# Side-chain swaps in a nanobody against a Dyella alpha bundle protein

The target was the DesA/ISL3 alpha bundle tail domain-containing protein from Dyella sp.

Target sequence: RERMQAVLAKRPALKTVCEFRNRLAELMEQRGADQALKGLQQWIVEAEQSGIRALQEFAQRLKGYSVASSV

Starting nanobody sequence: QVQLVESGGGLAKPGGSLRLSCVATGTINAILREGWYRQAPGKDRELVAEITLLGKIKYADSVKGRFTISRDDAKNAVYLQMSDLKSEDTAVYYCNIFYVTNGGGIISVYNYWGQGTRVTVSS

This is the structural model for those sequences.
């Protein structure tokens, strides 16, 4: 029975992805480009180091690397 | 160099429809936020509609239910479908993108505005 264990195994990564998504959404609502840049640079570094492929691929798309997004 | 090509403005009667298009060309790594603002004579520029990279959409209260923003990521295009037009919608409409570039490993963020397209709604 994988139902409960699969949910628990996905819960930490889902929470982390939601937190990254929320932070990125806040950056997208920034009115100043300099402030958004600083937050985006930090977001990208943390996403690349997250160990979560979806976040790593999204960071690469923001940096202009689209090839990984096809997976 | 980024350029915005805006189209679809013009003259409409009350109750009519227009569809604005804005296509971004040039080196853009990602568009974080894009949309439409408008400015009527003697008034401040105001947000009409915007959509973020994550898909969050905002509308001005005055256009909700009448205007629909959409985008085509493959073309770097954003559209504004304007329906049930009213004289108060008369304005110059500006496409705006809030976008990311990466030149030589250096990431930058910019706000860029189109030249505007005039929409006139009169009987």
């Amino acid at each position: 029975r994988e139902r409960m264990q699969a949910v628990l195994a996905k819960r930490p990564a889902l929470k982390t992805v939601c937190e990254f998504r929320n932070r990125l959404a806040e950056l997208m609502e920034q009115r100043g480009a300099d402030q958004a840049l600083k937050g985006l640079q930090q977001w990208i570094v943390e996403a690349e180091q997250s160990g979560i492929r979806a976040l790593q691929e999204f960071a690469q798309r923001l940096k202009g690397y689209s090839v990984a997004s096809s997976v | 160099q980024v350029q915005l090509v805006e189209s679809g403005g013009g003259l409409a009667k009350p109750g009519g429809s227009l569809r604005l298009s804005c296509v971004a060309t040039g080196t853009i790594n990602a568009i974080l936020r894009e949309g439409w603002y408008r400015q009527a004579p003697g008034k401040d520029r105001e947000l009409v509609a915007e959509i973020t990279l994550l898909g969050k959409i905002k509308y001005a209260d005055s256009v909700k239910g009448r205007f629909t923003i959409s985008r085509d990521d493959a073309k770097n295009a954003v559209y504004l479908q304007m329906s049930d037009l009213k004289s108060e919608d008369t304005a110059v409409y500006y496409c705006n993108i809030f976008y990311v570039t990466n030149g030589g490993g250096i990431i930058s963020v910019y706000n860029y505005w189109g030249q505007g397209t005039r929409v006139t709604v009169s009987s």

Every structure and outcome below came from computational prediction, and none was measured in an experiment.

## CDR1 and the target surface around Met28

Step 1 made the swap E34M (numbered sequentially along the chain), and the binder's predicted hold on the target became tighter. Neither glutamate nor methionine at this CDR1 position kept a steady contact with the target, but the binder's Asn29 gained a hydrogen bond to the backbone of target Leu62. The benefit was probably indirect, perhaps because an uncharged side chain supported the loop better. E34M was carried forward in the running best.

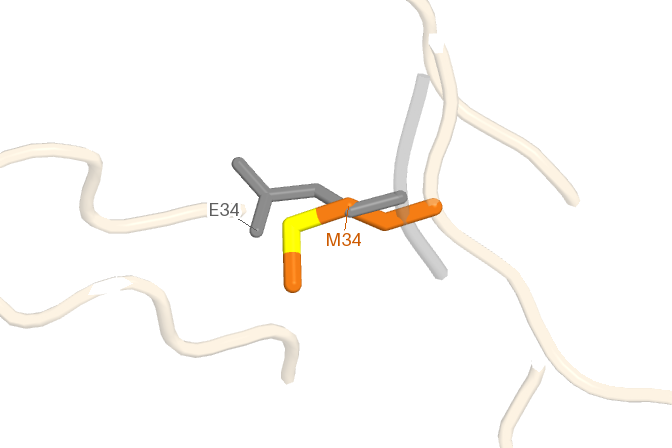
Close-up of E34M, with the old side chain gray and the new one orange; target residues, otherwise blue, are too distant to be drawn. Here and below, any dashes link polar atoms that lie close in one sampled model; the discussion ignores those that don't recur across predictions.

In step 2, the R33K mutant showed greatly diminished predicted binding. The binder's Arg33 had lain against target Arg31 and hydrogen-bonded to the backbone of target Met28 and Gln30. Lysine kept only the Met28 bond and lost the packing, while remaining near the like charge of Arg31. Positive charge alone appeared insufficient, plausibly because lysine lacks arginine's broad, flat array of hydrogen-bond donors. The swap was dropped.

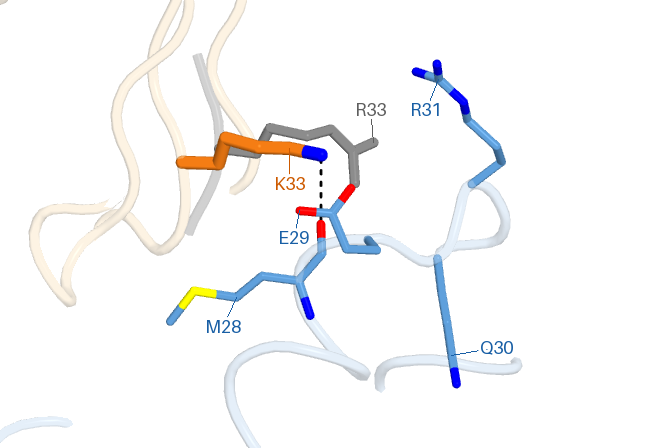
R33K beside target Met28, Glu29, Gln30 and Arg31.

## Nonpolar contacts across the loops

Swapping in F98Y at step 3 left a far weaker predicted binder than the running best. Phe98 in CDR3 had rested on target Ala33 and Ala36. Tyrosine instead lay against target Arg31 and bonded to its backbone. Elsewhere, binder Arg33 gained a backbone bond to target Glu29, and binder Asn29 lost its bond to target Leu62. The added hydroxyl may have drawn the ring away from a patch better suited to nonpolar groups, and the swap was not kept.

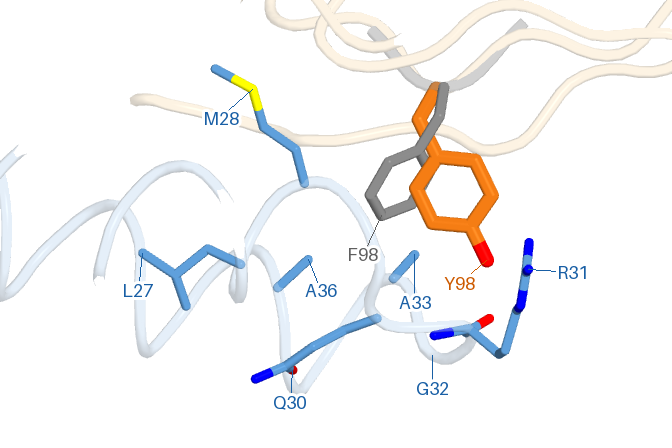
F98Y among target residues including Arg31, Ala33 and Ala36.

Step 4 introduced L54I+V100S, and the modelled hold became much looser. Ile54 in CDR2 reached the same target residues as leucine had: Arg21, Leu24, Ala25 and Met28. In CDR3, Val100 had sat against target Leu40, whereas the small, polar serine only grazed Leu40 and Leu62. A new bond from binder Arg33 to the backbone of target Glu29 did not compensate. Lost hydrophobic contact was one plausible cause and altered branching at position 54 another. Both swaps were discarded.

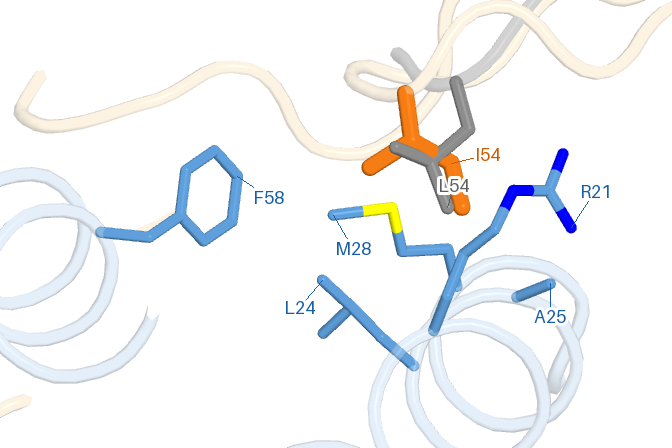
L54I with target Arg21, Leu24, Ala25, Met28 and Phe58.

In step 5, the A30V+F98L mutant showed enhanced predicted binding. Ala30 in CDR1 had scarcely reached target Leu62, and the larger valine settled against it. Leu98 in CDR3 kept contact with target Ala33 but gave up Ala36. Target Arg31 lost its packing with binder Arg33, and was also no longer near the like charge of binder Lys58. Better nonpolar coverage of Leu62 could explain the gain, although this step alone did not separate the swaps. Both entered the running best.

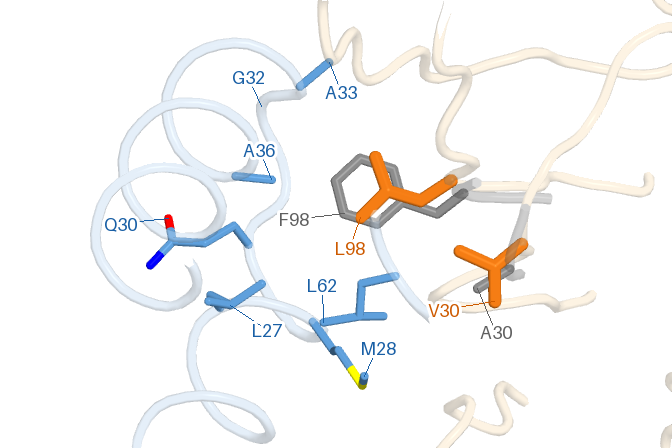
A30V+F98L with target residues including Ala33, Ala36 and Leu62.

## Binder residues surrounding target Met28

Swapping in R33E at step 6 produced a much weaker predicted binder, which could not be placed reliably on the target. Glutamate might have seemed a good partner for target Arg31, but its charged side chain cannot donate the hydrogen bonds that arginine had made to the backbone of target Met28 and Gln30. Those bonds probably mattered more than relief of the charge repulsion. Arg33 stayed in the binder.

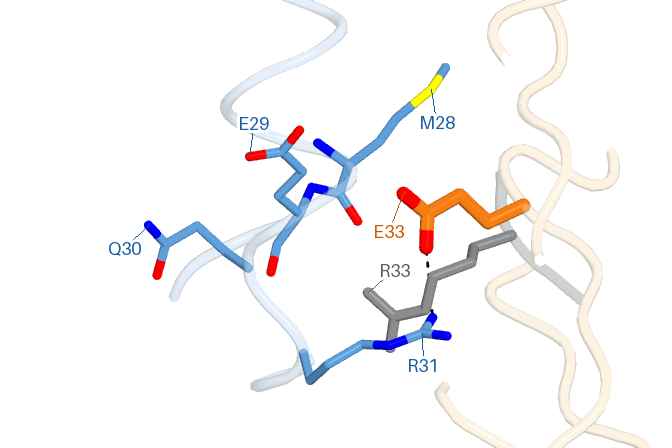
R33E next to the target segment from Met28 to Arg31.

The change at step 7 was L32N+Y110F, and the expected hold was far looser. Binder Leu32 had contacted target Met28, while Tyr110 in CDR3 had only brushed target Ala33. The mutant's position was too uncertain for new contacts to be read. A polar asparagine beside the methionine may have been costly, but a contribution from Y110F could not be excluded. Neither swap was retained.

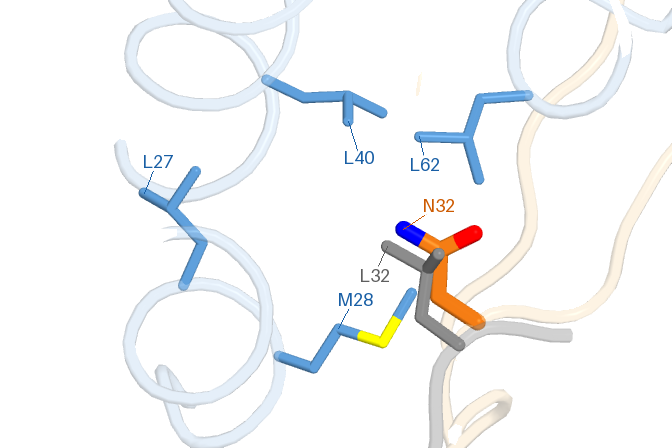
L32N with target Leu27, Met28, Leu40 and Leu62.

In step 8, predicted binding of the L54I+L98I mutant was sharply diminished. Binder Leu54 had covered target Leu24, Ala25 and Met28, and binder Leu98 had met target Ala33. With the isoleucines, no dependable binding arrangement emerged. Isoleucine is as large as leucine but branches closer to the backbone, so shape was a likelier problem than hydrophobicity. L54I had also featured in step 4, which made it suspect without isolating it. The running best was unchanged.

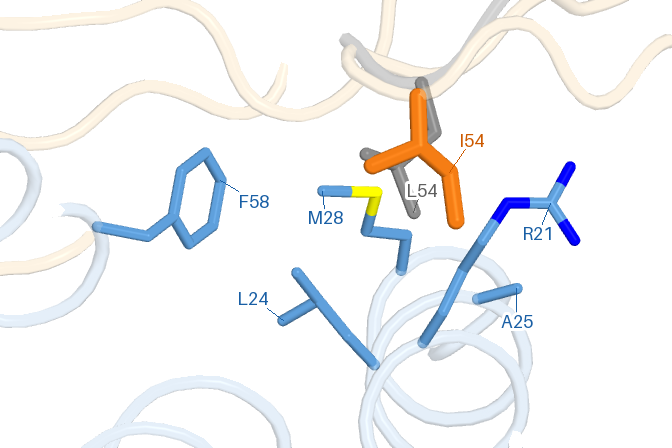
L54I facing target Arg21, Leu24, Ala25, Met28 and Phe58.

## CDR3 and the target's Gln30–Arg31 loop

Swapping in L98F at step 9 left an about equally good predicted binder. The restored phenylalanine touched target Ala36 as well as Ala33, and binder Lys58 again lay near the like charge of target Arg31. Since reversing this half of step 5 made little difference, that earlier gain probably came mainly from A30V. The running best kept Leu98.

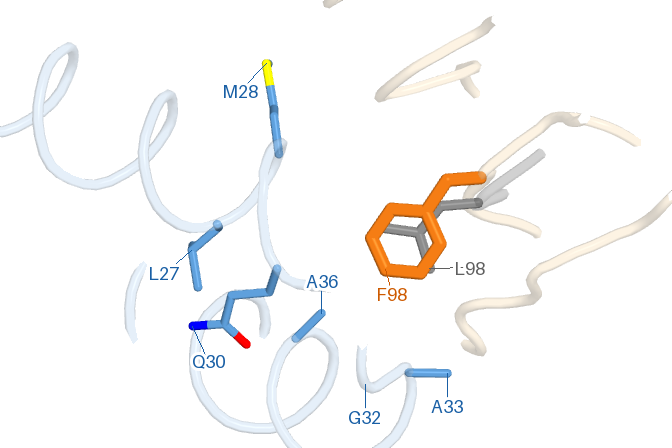
L98F near target residues including Gly32, Ala33 and Ala36.

Step 10 made the swap I107L, and the modelled hold was neither appreciably tighter nor looser. Ile107 in CDR3 had lain against target Leu37 and Lys63. Leucine kept those contacts and added target Leu40, while binder Arg33 gained a backbone bond to target Glu29. The site appeared to accept either aliphatic shape, and the extra contacts brought no clear advantage. Isoleucine was retained.

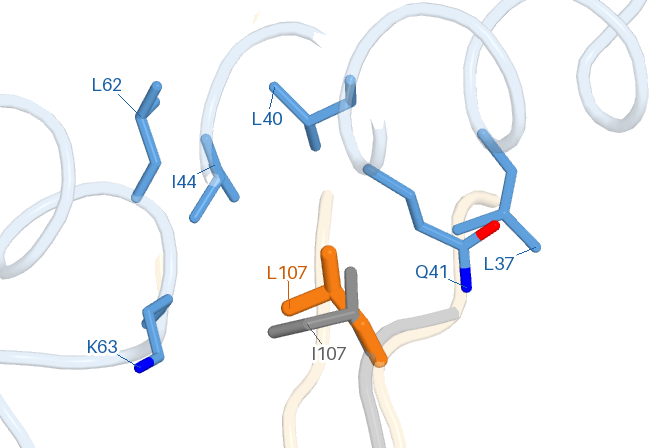
I107L with target residues including Leu37, Leu40 and Lys63.

In step 11, the R33I mutant had greatly diminished computed binding. Isoleucine made nonpolar contact with target Met28 and Arg31, but arginine's backbone hydrogen bonds were gone. Binder Leu53 lost its packing with target Met28, as did binder Lys56 with target Glu29. A new contact from binder Leu54 to target Arg21 and a hydrogen bond from binder Asn96 to target Arg31 did not offset this. Packing seemed a poor substitute for hydrogen bonding here, and the swap was rejected.

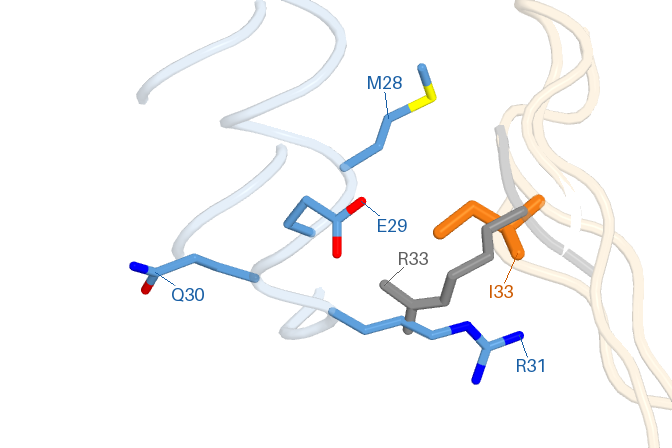
R33I alongside target Met28, Glu29, Gln30 and Arg31.

Swapping in I106E at step 12 gave a stronger predicted binder. Neither residue at this CDR3 position engaged the target steadily, and the gains arose elsewhere. Binder Val30 reached target Arg61, binder Leu53 met target Phe58, and binder Arg33 bonded to the backbone of target Glu29. Glutamate may have suited a solvent-facing site better than isoleucine, though the contacts did not show how the effect spread. I106E joined the running best.

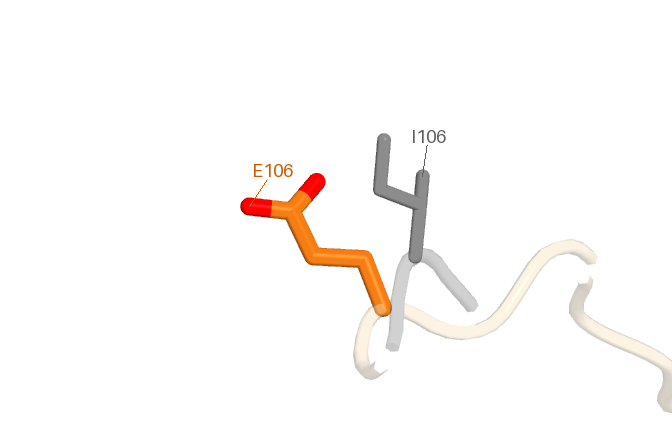
I106E, with no target residue near enough to be drawn.

The change at step 13 was R33L, and the predicted hold became far looser. Binder Arg33 had by then been bonded to the backbone of target Met28, Glu29 and Gln30, whereas the leucine variant yielded no trustworthy complex. As with isoleucine, the likely cause was a hydrocarbon side chain with no donors to offer that backbone. The running best stood.

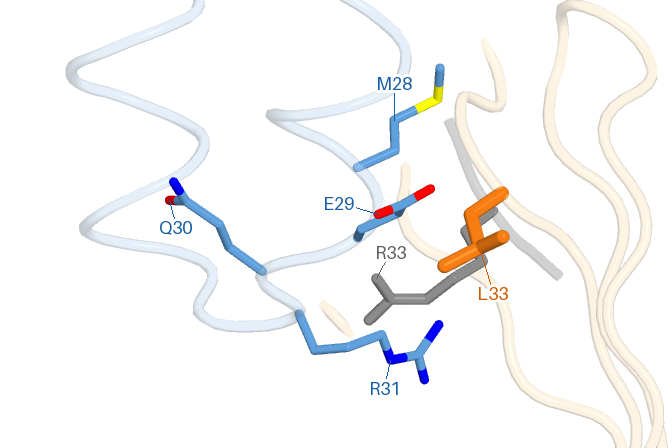
R33L by the target stretch from Met28 to Arg31.

In step 14, the R33Y+N102Y mutant showed severely diminished predicted binding. The swaps removed both the arginine that engaged the target's Met28–Gln30 backbone and the CDR3 asparagine that bonded to the backbone of target Lys63. Where the tyrosines would sit remained uncertain. Earlier steps suggested that losing the arginine could account for the drop by itself, so little could be concluded about N102Y. Both were dropped.

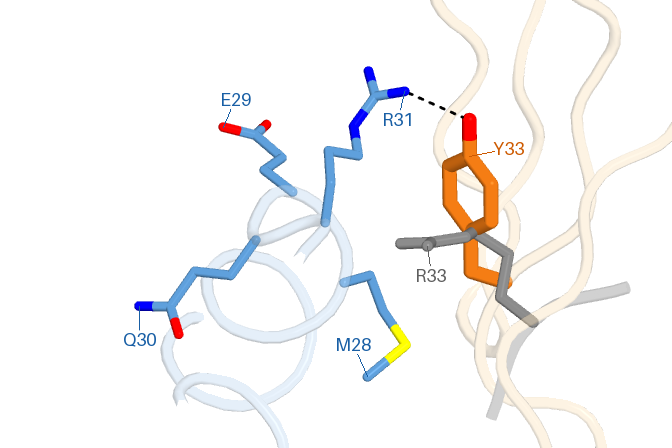
R33Y with target Met28, Glu29, Gln30 and Arg31.

Swapping in N111M at step 15 left predicted binding about as strong as before. Asn111 in CDR3 had hydrogen-bonded to the backbone of target Arg31, while methionine made only glancing contact with target Arg31 and Ala33. This bond therefore appeared dispensable, unlike those from binder Arg33. The running best kept asparagine.

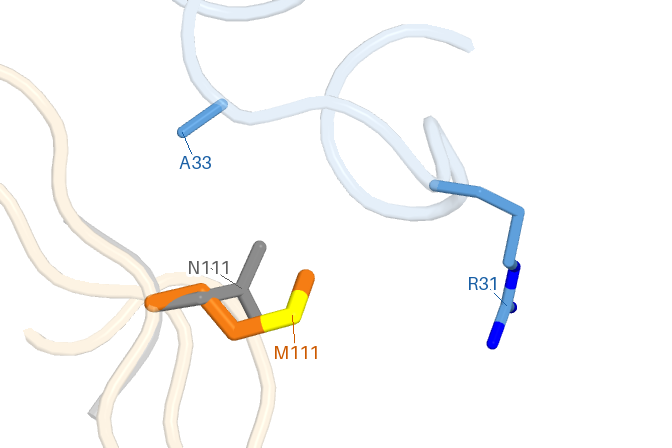
N111M near target Arg31 and Ala33.

Step 16 introduced I107W+N111W, and the computed hold was much looser. Binder Ile107 had nestled among target Leu37, Leu40, Gln41 and Lys63, with binder Asn111 at the backbone of target Arg31. The mutant could not be positioned with any certainty. Because these sites had tolerated leucine and methionine respectively, the bulk of tryptophan at one or both was a reasonable explanation. Neither swap was carried forward.

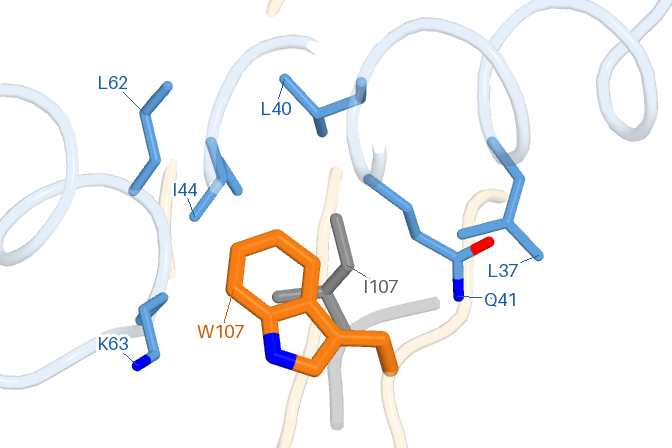
I107W among target Leu37, Leu40, Gln41, Ile44, Leu62 and Lys63.

## CDR1 near target Leu62

In step 17, the N29L+V109A mutant showed diminished predicted binding. Binder Leu29 kept asparagine's contact with target Gly64 but lost the hydrogen bond to the backbone of target Leu62. In CDR3, the shorter Ala109 still met target Leu37 but no longer reached Ala33. The contacts gained in step 12 also disappeared. Either the lost bond or the reduced packing could have contributed, and the pair was set aside.

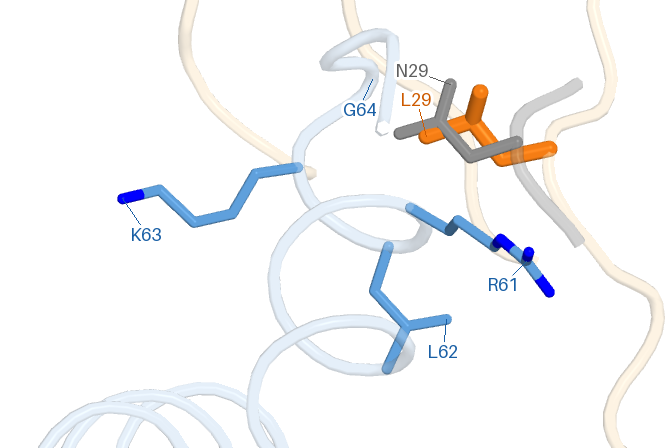
N29L beside target Arg61, Leu62, Lys63 and Gly64.

Swapping in N29D at step 18 left a weaker predicted binder. Aspartate retained neither the bond to target Leu62 nor the contact with target Gly64. Binder Asn102 picked up a backbone bond to Leu62 and packing with Leu62 and Lys63, but binder Val30, Leu54 and Val100 lost touch with target Arg61, Arg21 and Leu40, respectively. Since aspartate resembles asparagine in size, the missing amide donor or the added charge was probably responsible. Asparagine was kept.

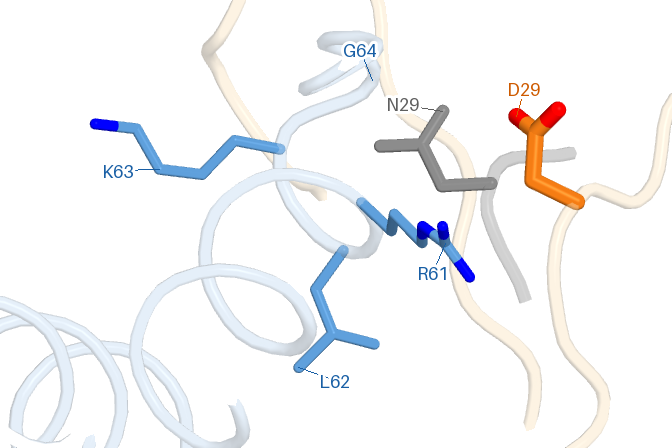
N29D next to the target segment from Arg61 to Gly64.

The change at step 19 was L32M, and the expected hold stayed about the same. Binder Leu32 had rested on target Met28, and the longer, flexible methionine also reached target Leu27 and Leu40. Either hydrophobic side chain seemed adequate, with no clear reward for the wider reach. The swap was not adopted.

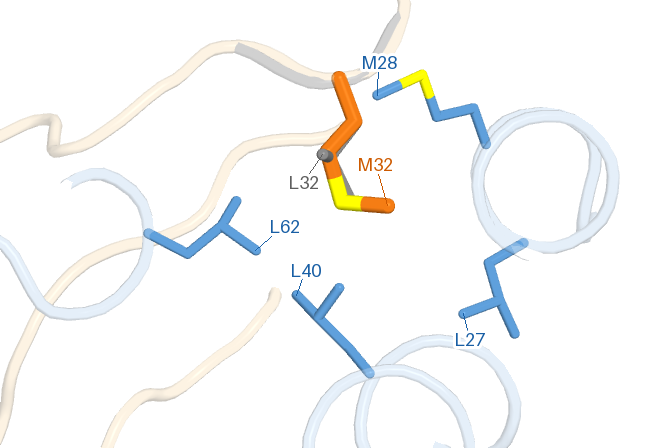
L32M among target Leu27, Met28, Leu40 and Leu62.

## The whole interface

The best design overall came from step 12 and carried A30V+E34M+F98L+I106E. It was predicted to bind far better than the starting nanobody, and its interface was modelled with confidence.

Final sequence: QVQLVESGGGLAKPGGSLRLSCVATGTINVILRMGWYRQAPGKDRELVAEITLLGKIKYADSVKGRFTISRDDAKNAVYLQMSDLKSEDTAVYYCNILYVTNGGGEISVYNYWGQGTRVTVSS

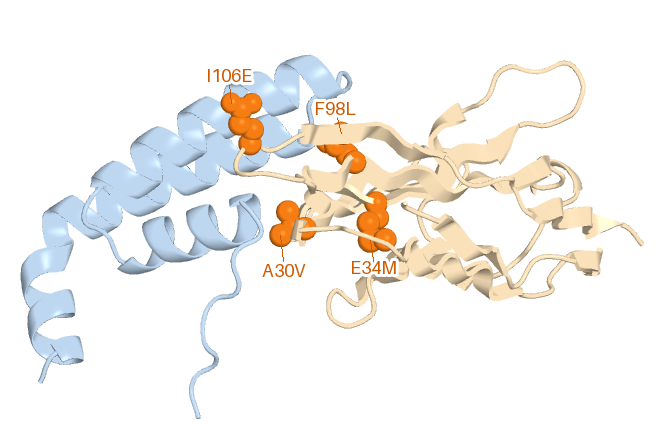
The whole final complex, with the target pale blue, the binder pale orange and the side chains that differ from the start as orange spheres.

Above all, the predictions favored arginine at binder position 33, bonded to the target's Met28–Gln30 backbone despite the nearby charge of target Arg31. They also favored asparagine at binder position 29, at the backbone of target Leu62. Other polar contacts were present but never varied: binder Tyr37 hydrogen-bonded to target Arg31, and binder Glu50 and Lys56 formed salt bridges with target Arg31 and Glu29, respectively.

Around these, the favored binder was nonpolar. It had Val30 against target Leu62, leucine or methionine at 32 against target Met28, leucine or phenylalanine at 98 against target Ala33, and isoleucine or leucine at 107 against target Leu37. The binder's Met34 and Glu106 helped without steady target contact. Its Leu54, Val100, Asn102 and Val109 looked worth keeping, although they were changed only in paired swaps.

The predictions argued against replacing the binder's Arg33, even with lysine, and against aspartate at 29 or tyrosine at 98. Less directly, the paired swaps cautioned against making its hydrophobic contact residues polar, smaller or as bulky as tryptophan.